# Stepwise edits to a minibinder against a Zooshikella anti-sigma factor antagonist

The starting design is a 63-residue minibinder that rests three helices and a C-terminal loop against a largely helical face of its target, an anti-sigma factor antagonist from Zooshikella. All structures and effects on binding described here come from computation, not experiment.

Target sequence: MFIEGNFPSSLCITYKFNDQDVIAFKSDLDIKTVQAAHPLIERVIEEADSNVLVDMSAVNFIDSSGITALLYLYKRLIKANRTLSLIGVKEQPLHLLHLFGVNQVLTFYDSLDTCIQALSSPVNQV

Starting binder sequence: MSREEREELREILELAGLSPEAVRIAIRIRRERAKAGNPAEITEVMLRFIDELLRVEGWDDDD

Predicted starting complex, target first:
């Protein structure tokens, strides 16, 4: 499995967080970033079985390549009964993802801290 | 969807670089999502939309 150690890139990285795979984009989600991320996305799909977080806190713009990559990832995960959550989506990416209805099928968290609180909270377990 | 909402959607999608066919697919699927009565139906509509978009944008998964 290559996720844990190794696909460091100035455009995207992965790591494990709270037993979930995190894909963190370090630049706008355009064709260059998507091309750099493609083998990583495939490995997260094929070589892991955990739910996936995508950290978009550094992403200020997304184009059709970026939208398509996120939707592809979602499709592959949902077919495997795994979830995809997005972190730090803001401004132009937020508007565009809402227009596509992505917010109706994925959970958006403002930050990793908010995500941790939501996943760790026993409030819904009476 | 009103005419004004449709035109705004078209403009935003074109600025993101979607092809005219991808824009038409997105508009149609938005209407289909509005008819869905539960989360499972929304998910099914979204999966069909994704399949169509991947084909049109050249990200062919075949699955």
């Amino acid at each position: 499995m290559f996720i844990e150690g190794n696909f460091p890139s100035s455009l995207c990285i992965t790591y494990k967080f709270n037993d979930q795979d995190v894909i963190a984009f370090k630049s706008d989600l355009d064709i260059k970033t998507v091309q750099a991320a493609h083998p990583l996305i495939e490995r997260v799909i094929e070589e892991a079985d955990s739910n996936v977080l995508v950290d978009m806190s550094a992403v200020n713009f997304i184009d059709s390549s970026g939208i398509t990559a996120l939707l592809y990832l979602y499709k592959r995960l949902i077919k495997a009964n795994r979830t995809l959550s997005l972190i730090g989506v803001k401004e132009q990416p937020l508007h565009l993802l809402h227009l596509f209805g992505v917010n109706q099928v994925l959970t958006f968290y403002d930050s990793l801290d908010t995500c941790i609180q939501a996943l760790s909270s026993p409030v819904n377990q009476v | 969807m009103s005419r004004e909402e449709r035109e705004e959607l078209r403009e935003i999608l074109e600025l993101a670089g979607l092809s005219p066919e991808a824009v038409r697919i997105a508009i149609r699927i938005r209407r289909e999502r509005a008819k869905a009565g539960n989360p499972a139906e929304i998910t099914e509509v979204m999966l069909r939309f994704i399949d169509e978009l991947l084909r049109v944008e050249g990200w062919d998964d075949d699955d």

Binder L9, I12, L13 and A16 in helix 1, with L18 in the following loop, cover a hydrophobic patch formed by target L96, L99 and F100. From helix 2, R30 and R33 hydrogen-bond to the target backbone at this patch. Helix 3 places F49 against target F100, and I50 and L54 along the target helix bearing L71, Y72, Y74 and K75. In the terminal loop, W59 lies among target V34, H38, T68, A69 and Y72. Binder D51 and D61 form salt bridges with target K75.

Each step edits the incumbent, the best design so far, and is compared with it. Edited positions always belong to the binder.

## Step 1: I50L, W59V, D61P, D63N

This set of edits is predicted to diminish binding, and the starting design remains the incumbent. In helix 3, L50 keeps target L71 but loses Y74 and K75. In the terminal loop, V59 reaches only T68 and Y72 of the surface that tryptophan covered. P61 trades the salt bridge to target K75 for packing against Y72 and K75 and a backbone hydrogen bond to K79. Binder residue 63 stays off the target. The cost cannot be assigned to one edit.

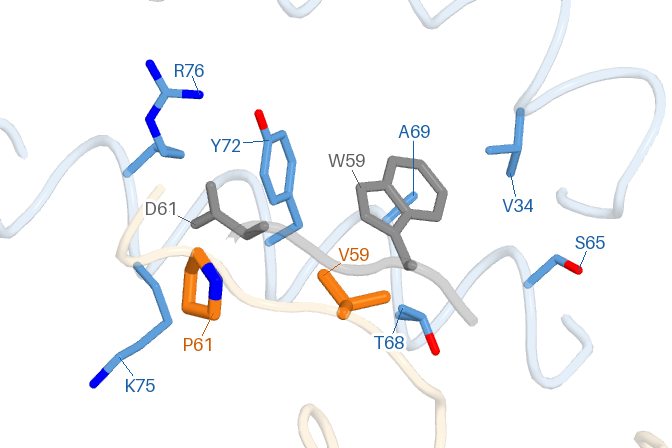
W59V and D61P near target V34, T68, Y72 and K75, with old side chains in gray, new ones in orange and target residues in blue. Each close-up shows one of several predicted models, with close polar atoms joined by dashes; only those that persist from model to model count as bonds in the text.

## Step 2: R33M, F49H

The pair is computed to be favorable and is carried forward. In helix 2, M33 gives up the arginine's hydrogen bonds to target L99, F100 and Q104 and lies against G101 and Q104. In helix 3, H49 leaves target F100, which binder A26 and I29 now contact. Helix 2 may settle more closely onto the hydrophobic patch, although the two edits are not tested apart.

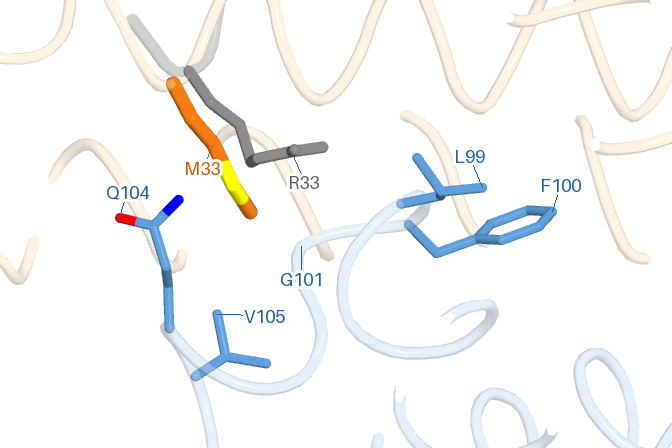
R33M beside target F100, G101 and Q104.

## Step 3: L15V, I29L, I50L, L54V

These edits are computed to be unfavorable and are dropped. V15 in helix 1 loses a marginal contact with target F61, while L29 in helix 2 retains F100. In helix 3, L50 loses target K75 and the shorter V54 still meets Y72. Binder D61 also loses its salt bridge and comes near target E42, where like-charge repulsion may contribute to the result.

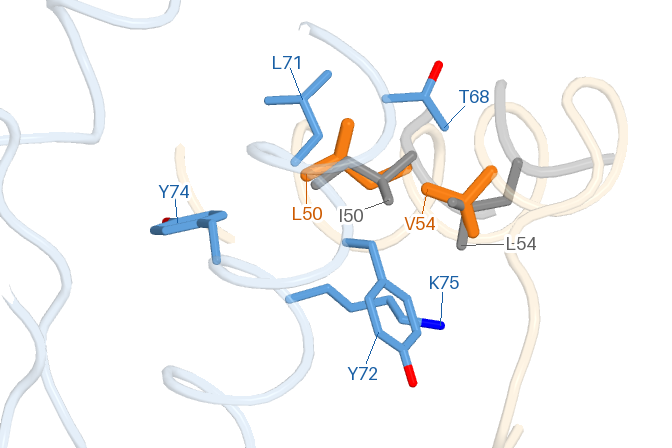
I50L and L54V facing target L71, Y72, Y74 and K75.

## Step 4: L18M, R30K, L53K

Predicted binding is essentially unchanged, so the incumbent stays. M18 adds target D63 to its contacts with S64 and F100. K30 remains against target L99 and hydrogen-bonds to the H98 backbone. K53 in helix 3, replacing a leucine that only grazed the target, hydrogen-bonds to S64 and T68. The D61 salt bridge disappears, however, and the cost of shielding a lysine from water may also offset the new bonds.

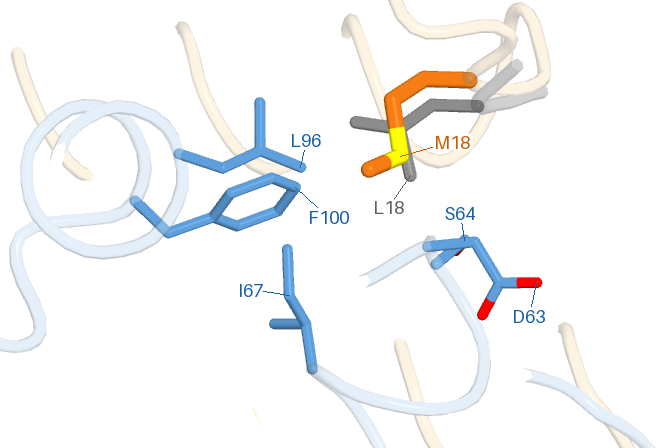
L18M near target D63, S64 and F100.

## Step 5: M46K, W59M

Together these edits are predicted to diminish binding sharply and are discarded. The complex cannot be modelled reliably, so only the old contacts are informative. M46 in helix 3 sits among target L71, Y74, G101, V102 and V105, a largely nonpolar setting that would plausibly resist a charged lysine. The simultaneous removal of the W59 ring may add to the effect.

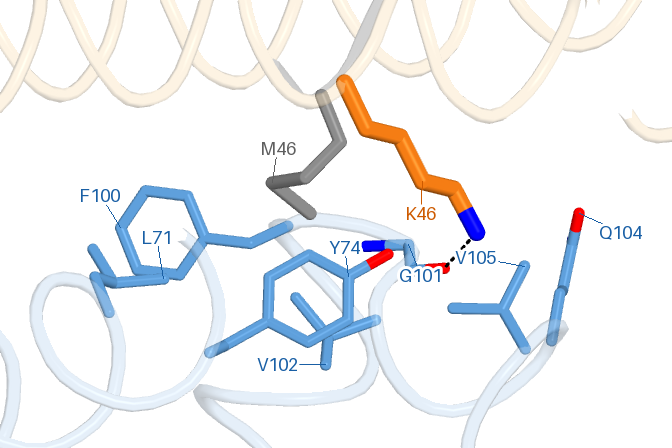
M46K at the site formed by target L71, Y74, G101, V102 and V105.

## Step 6: A16F, A26V, E57M

The combination is predicted to boost binding and becomes the incumbent. Where alanine reached only target L96, F16 also spans D63, S64, I67 and F100. V26 maintains the helix 2 contact with target F100. M57 keeps target T68 and extends to F100, and binder D51 gains a salt bridge to K79. Better hydrophobic enclosure of F100 is a reasonable explanation for the joint gain.

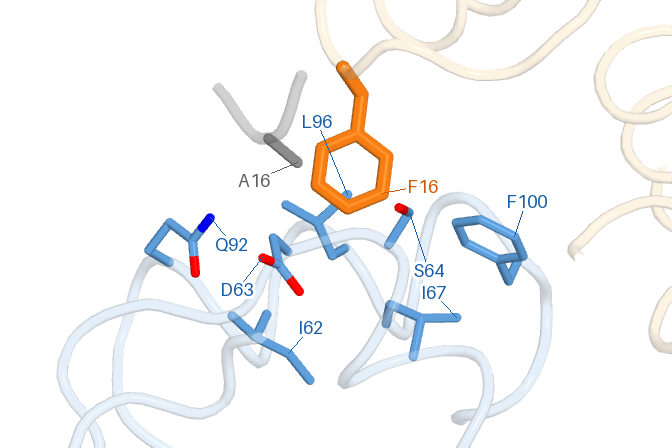
A16F among target D63, S64, I67, L96 and F100.

## Step 7: L13Y, W59M

This pair is computed to be unfavorable, leaving the incumbent in place. Y13 shifts from target F100 to L99, whose backbone it hydrogen-bonds, while nearby binder F16 loses D63, S64 and F100. M59 retains only target T68 and Y72. The larger tyrosine may disturb the seating of helix 1, but the smaller loop residue could also contribute.

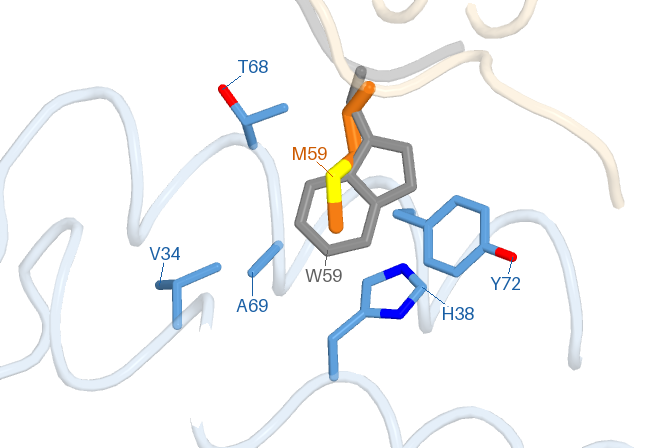
W59M beside target V34, H38, T68, A69 and Y72.

## Step 8: I12Y, V26N, I42V

The edits are predicted to diminish binding and are not kept. Y12 still meets target L99, N26 still meets F100, and V42 in helix 3 still meets Q104, so the contacts do not explain the result. One possibility is that a polar asparagine is poorly suited to the aromatic ring of target F100.

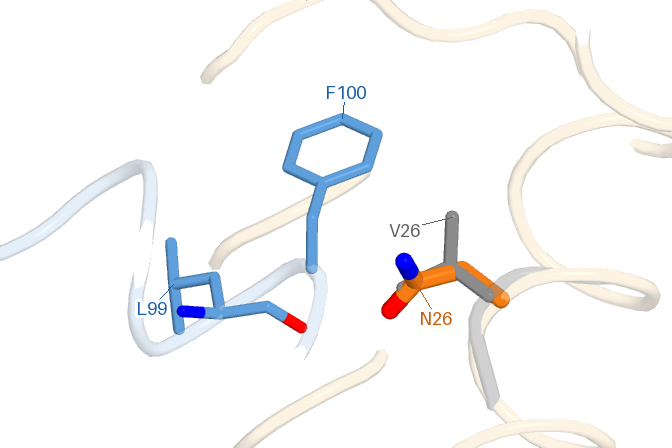
V26N next to target L99 and F100.

## Step 9: V26A, I29R, I50V, M57R

This set is computed to be strongly unfavorable and is discarded. A26 keeps target F100, R29 remains at its fringe, and V50 loses Y74. R57 hydrogen-bonds to target S64 but leaves F100, and binder F16 loses S64 and F100. Two new charges and thinner nonpolar cover around the patch probably outweigh the added hydrogen bond.

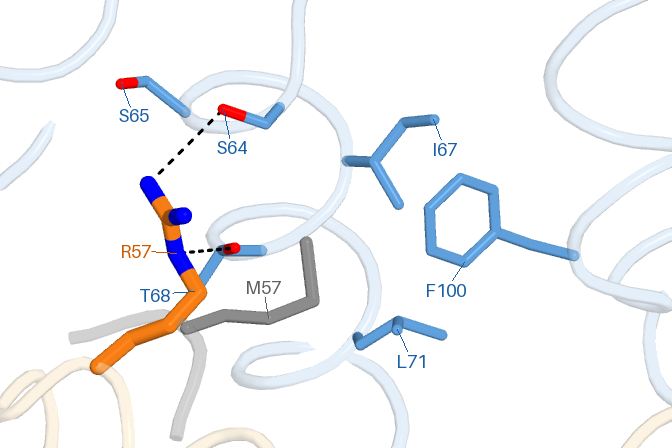
M57R near target S64, T68 and F100.

## Step 10: M33A, I42L, L47F

A large drop in binding is predicted for these edits, and the incumbent stands. A33 is too short to maintain the methionine's contacts with target G101 and Q104. In helix 3, L42 preserves target Q104, and F47 adds K79 to I78. Truncation at position 33 is the only evident contact loss, but it is not isolated as the cause.

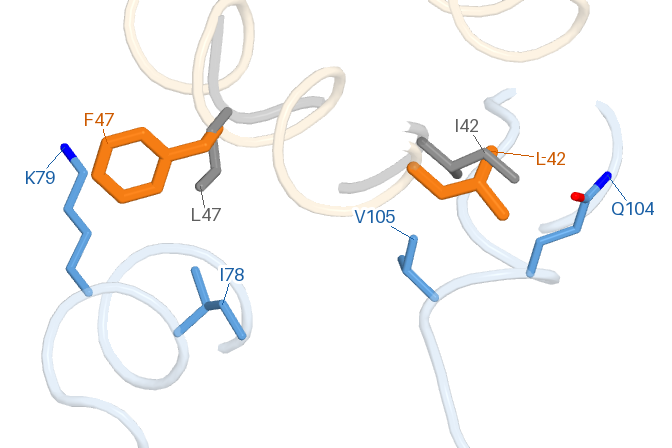
L47F and I42L near target I78, K79 and Q104.

## Step 11: L13Y, R30L, M33N, L53F

The four edits are predicted to diminish binding greatly and are dropped. Y13 again hydrogen-bonds to target L99, this time keeping F100. L30 cannot make the arginine's hydrogen bonds to the H98 and L99 backbone, and N33 only brushes Q104. F53 adds target T68 and F100 to L71 as binder M57 loses F100. The added aromatic contacts apparently fail to compensate for a loosened helix 2.

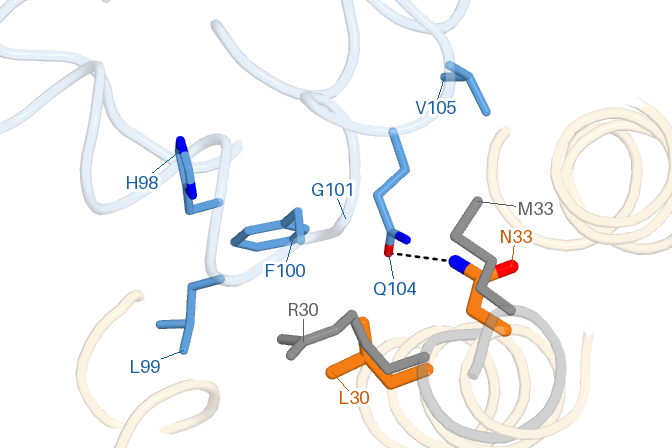
R30L and M33N along target H98, L99, G101 and Q104.

## Step 12: L18Y, R30Y, L54V

This combination is computed to be highly unfavorable and is set aside. No dependable bound arrangement emerges. In the incumbent, L18 contacts target F100, R30 bonds to the H98 and L99 backbone, and L54 lies against T68, L71, Y72 and K75. Two tyrosines may crowd the patch while valine underfills the helical face, but new contacts are unavailable to check this.

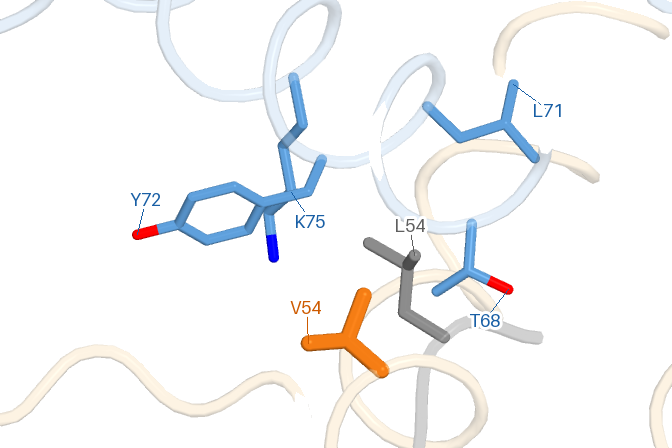
L54V at the site formed by target T68, L71, Y72 and K75.

## Step 13: I50L, W59V

The pair is computed to be about neutral, and the incumbent is retained. L50 preserves the contacts with target L71, Y74 and K75, while V59 again keeps only T68 and Y72. The tryptophan's broad footprint therefore appears dispensable in this background. That shifts suspicion in steps 5 and 7 toward M46K and L13Y, although those steps place methionine, not valine, at position 59.

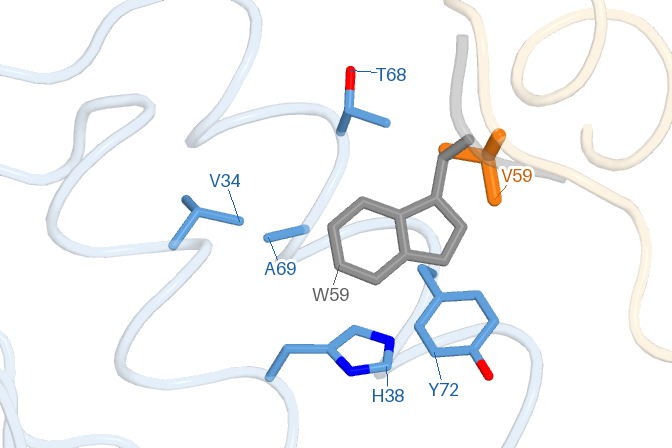
W59V beside target V34, H38, T68, A69 and Y72.

## Step 14: L18A, V26I

These edits are predicted to diminish binding and are not adopted. A18 retains only glancing contact with target F100, while I26 stays against it. Binder F16 shifts toward target F61, gaining backbone hydrogen bonds to S64 but losing its packing against D63, S64 and F100. Either the smaller loop residue or the larger helix residue could upset the fit around F100.

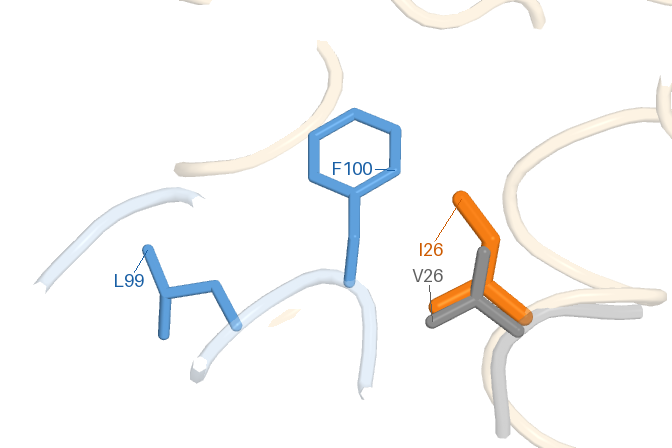
V26I next to target L99 and F100.

## Step 15: F16Q, T43K, I50L, D61V

No clear change in binding is predicted, and the incumbent stays. Q16 keeps only target L96, K43 in helix 3 remains peripheral, and L50 preserves its contacts. V61 loses target Y72 and replaces the K75 salt bridge with simple packing, while binder W59 gains a hydrogen bond to T68. Unless other edits compensate, neither the F16 ring nor the D61 charge is essential, which cautions against crediting step 6 to A16F alone.

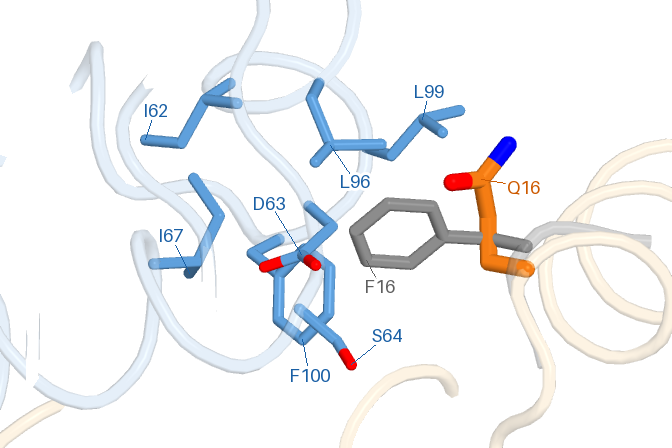
F16Q among target D63, S64, I67, L96 and F100.

## Step 16: I12A, P39R, I42K, T43K

This set is predicted to boost binding and is carried forward. A12 still contacts target L99. At the start of helix 3, R39 comes loosely within reach of target Q104 and V126, K42 adds a hydrogen bond to Q104, and K43 now rests against V105. Lysine plausibly suits this rim by offering both a nonpolar stem and a polar tip. T43K also appears in the neutral step 15, and no edit is isolated here.

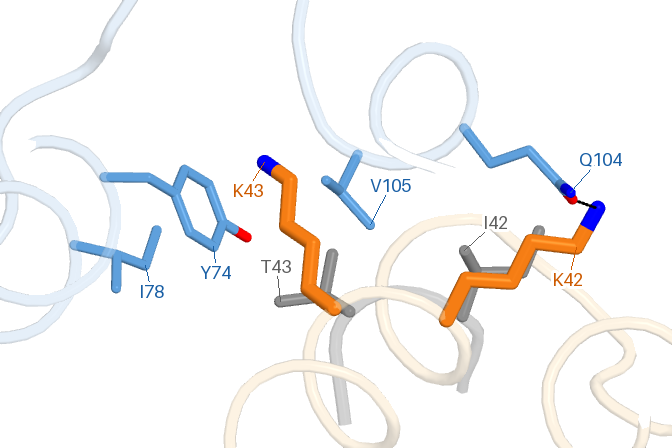
T43K and I42K near target Y74, I78, Q104 and V105.

## The final design

The best design overall is that of step 16, which combines I12A, A16F, A26V, R33M, P39R, I42K, T43K, F49H and E57M. It is predicted to bind far better than the starting design, with a confidently modelled interface.

Final binder sequence: MSREEREELREALELFGLSPEAVRIVIRIRREMAKAGNRAEKKEVMLRHIDELLRVMGWDDDD

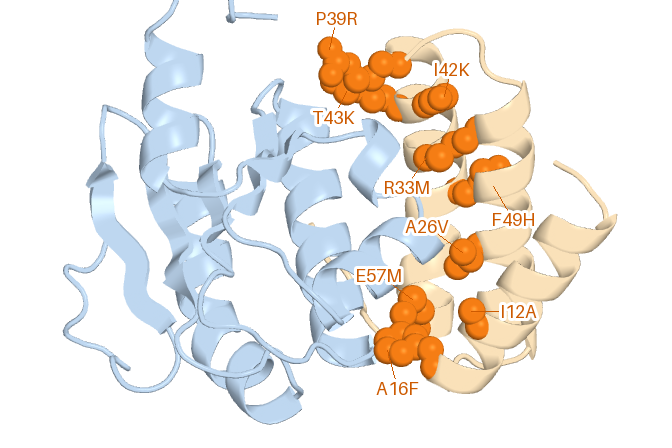
The final complex, with the target in pale blue, the binder in pale orange and side chains that differ from the start as orange spheres.

## What the predictions favor against this target

Because edits come in groups, these preferences are inferences. The predictions favor close nonpolar cover of target L96, L99 and F100, supplied by binder L13, F16, L18, V26 and M57. They also favor arginine or lysine at binder position 30, donating hydrogen bonds to the target backbone around H98, and methionine at 33 against Q104.

Along target L71, Y72 and Y74, the favored binder residues are methionine at 46, isoleucine or leucine at 50 and leucine at 54. Charges fit at the rim, with binder D51 facing target K75 and K79, and binder K42 and K43 facing Q104 and V105. Binder positions 16, 59 and 61 show some latitude.

The edits to avoid are those found only in designs with weaker predicted binding. They include lysine at binder position 46, arginine at 29 and 57, tyrosine at 13 or 18, leucine or tyrosine at 30, and short side chains at 18, 33 or 54. Extra hydrogen bonds are not enough to improve predicted binding when the nonpolar fit around target F100 deteriorates.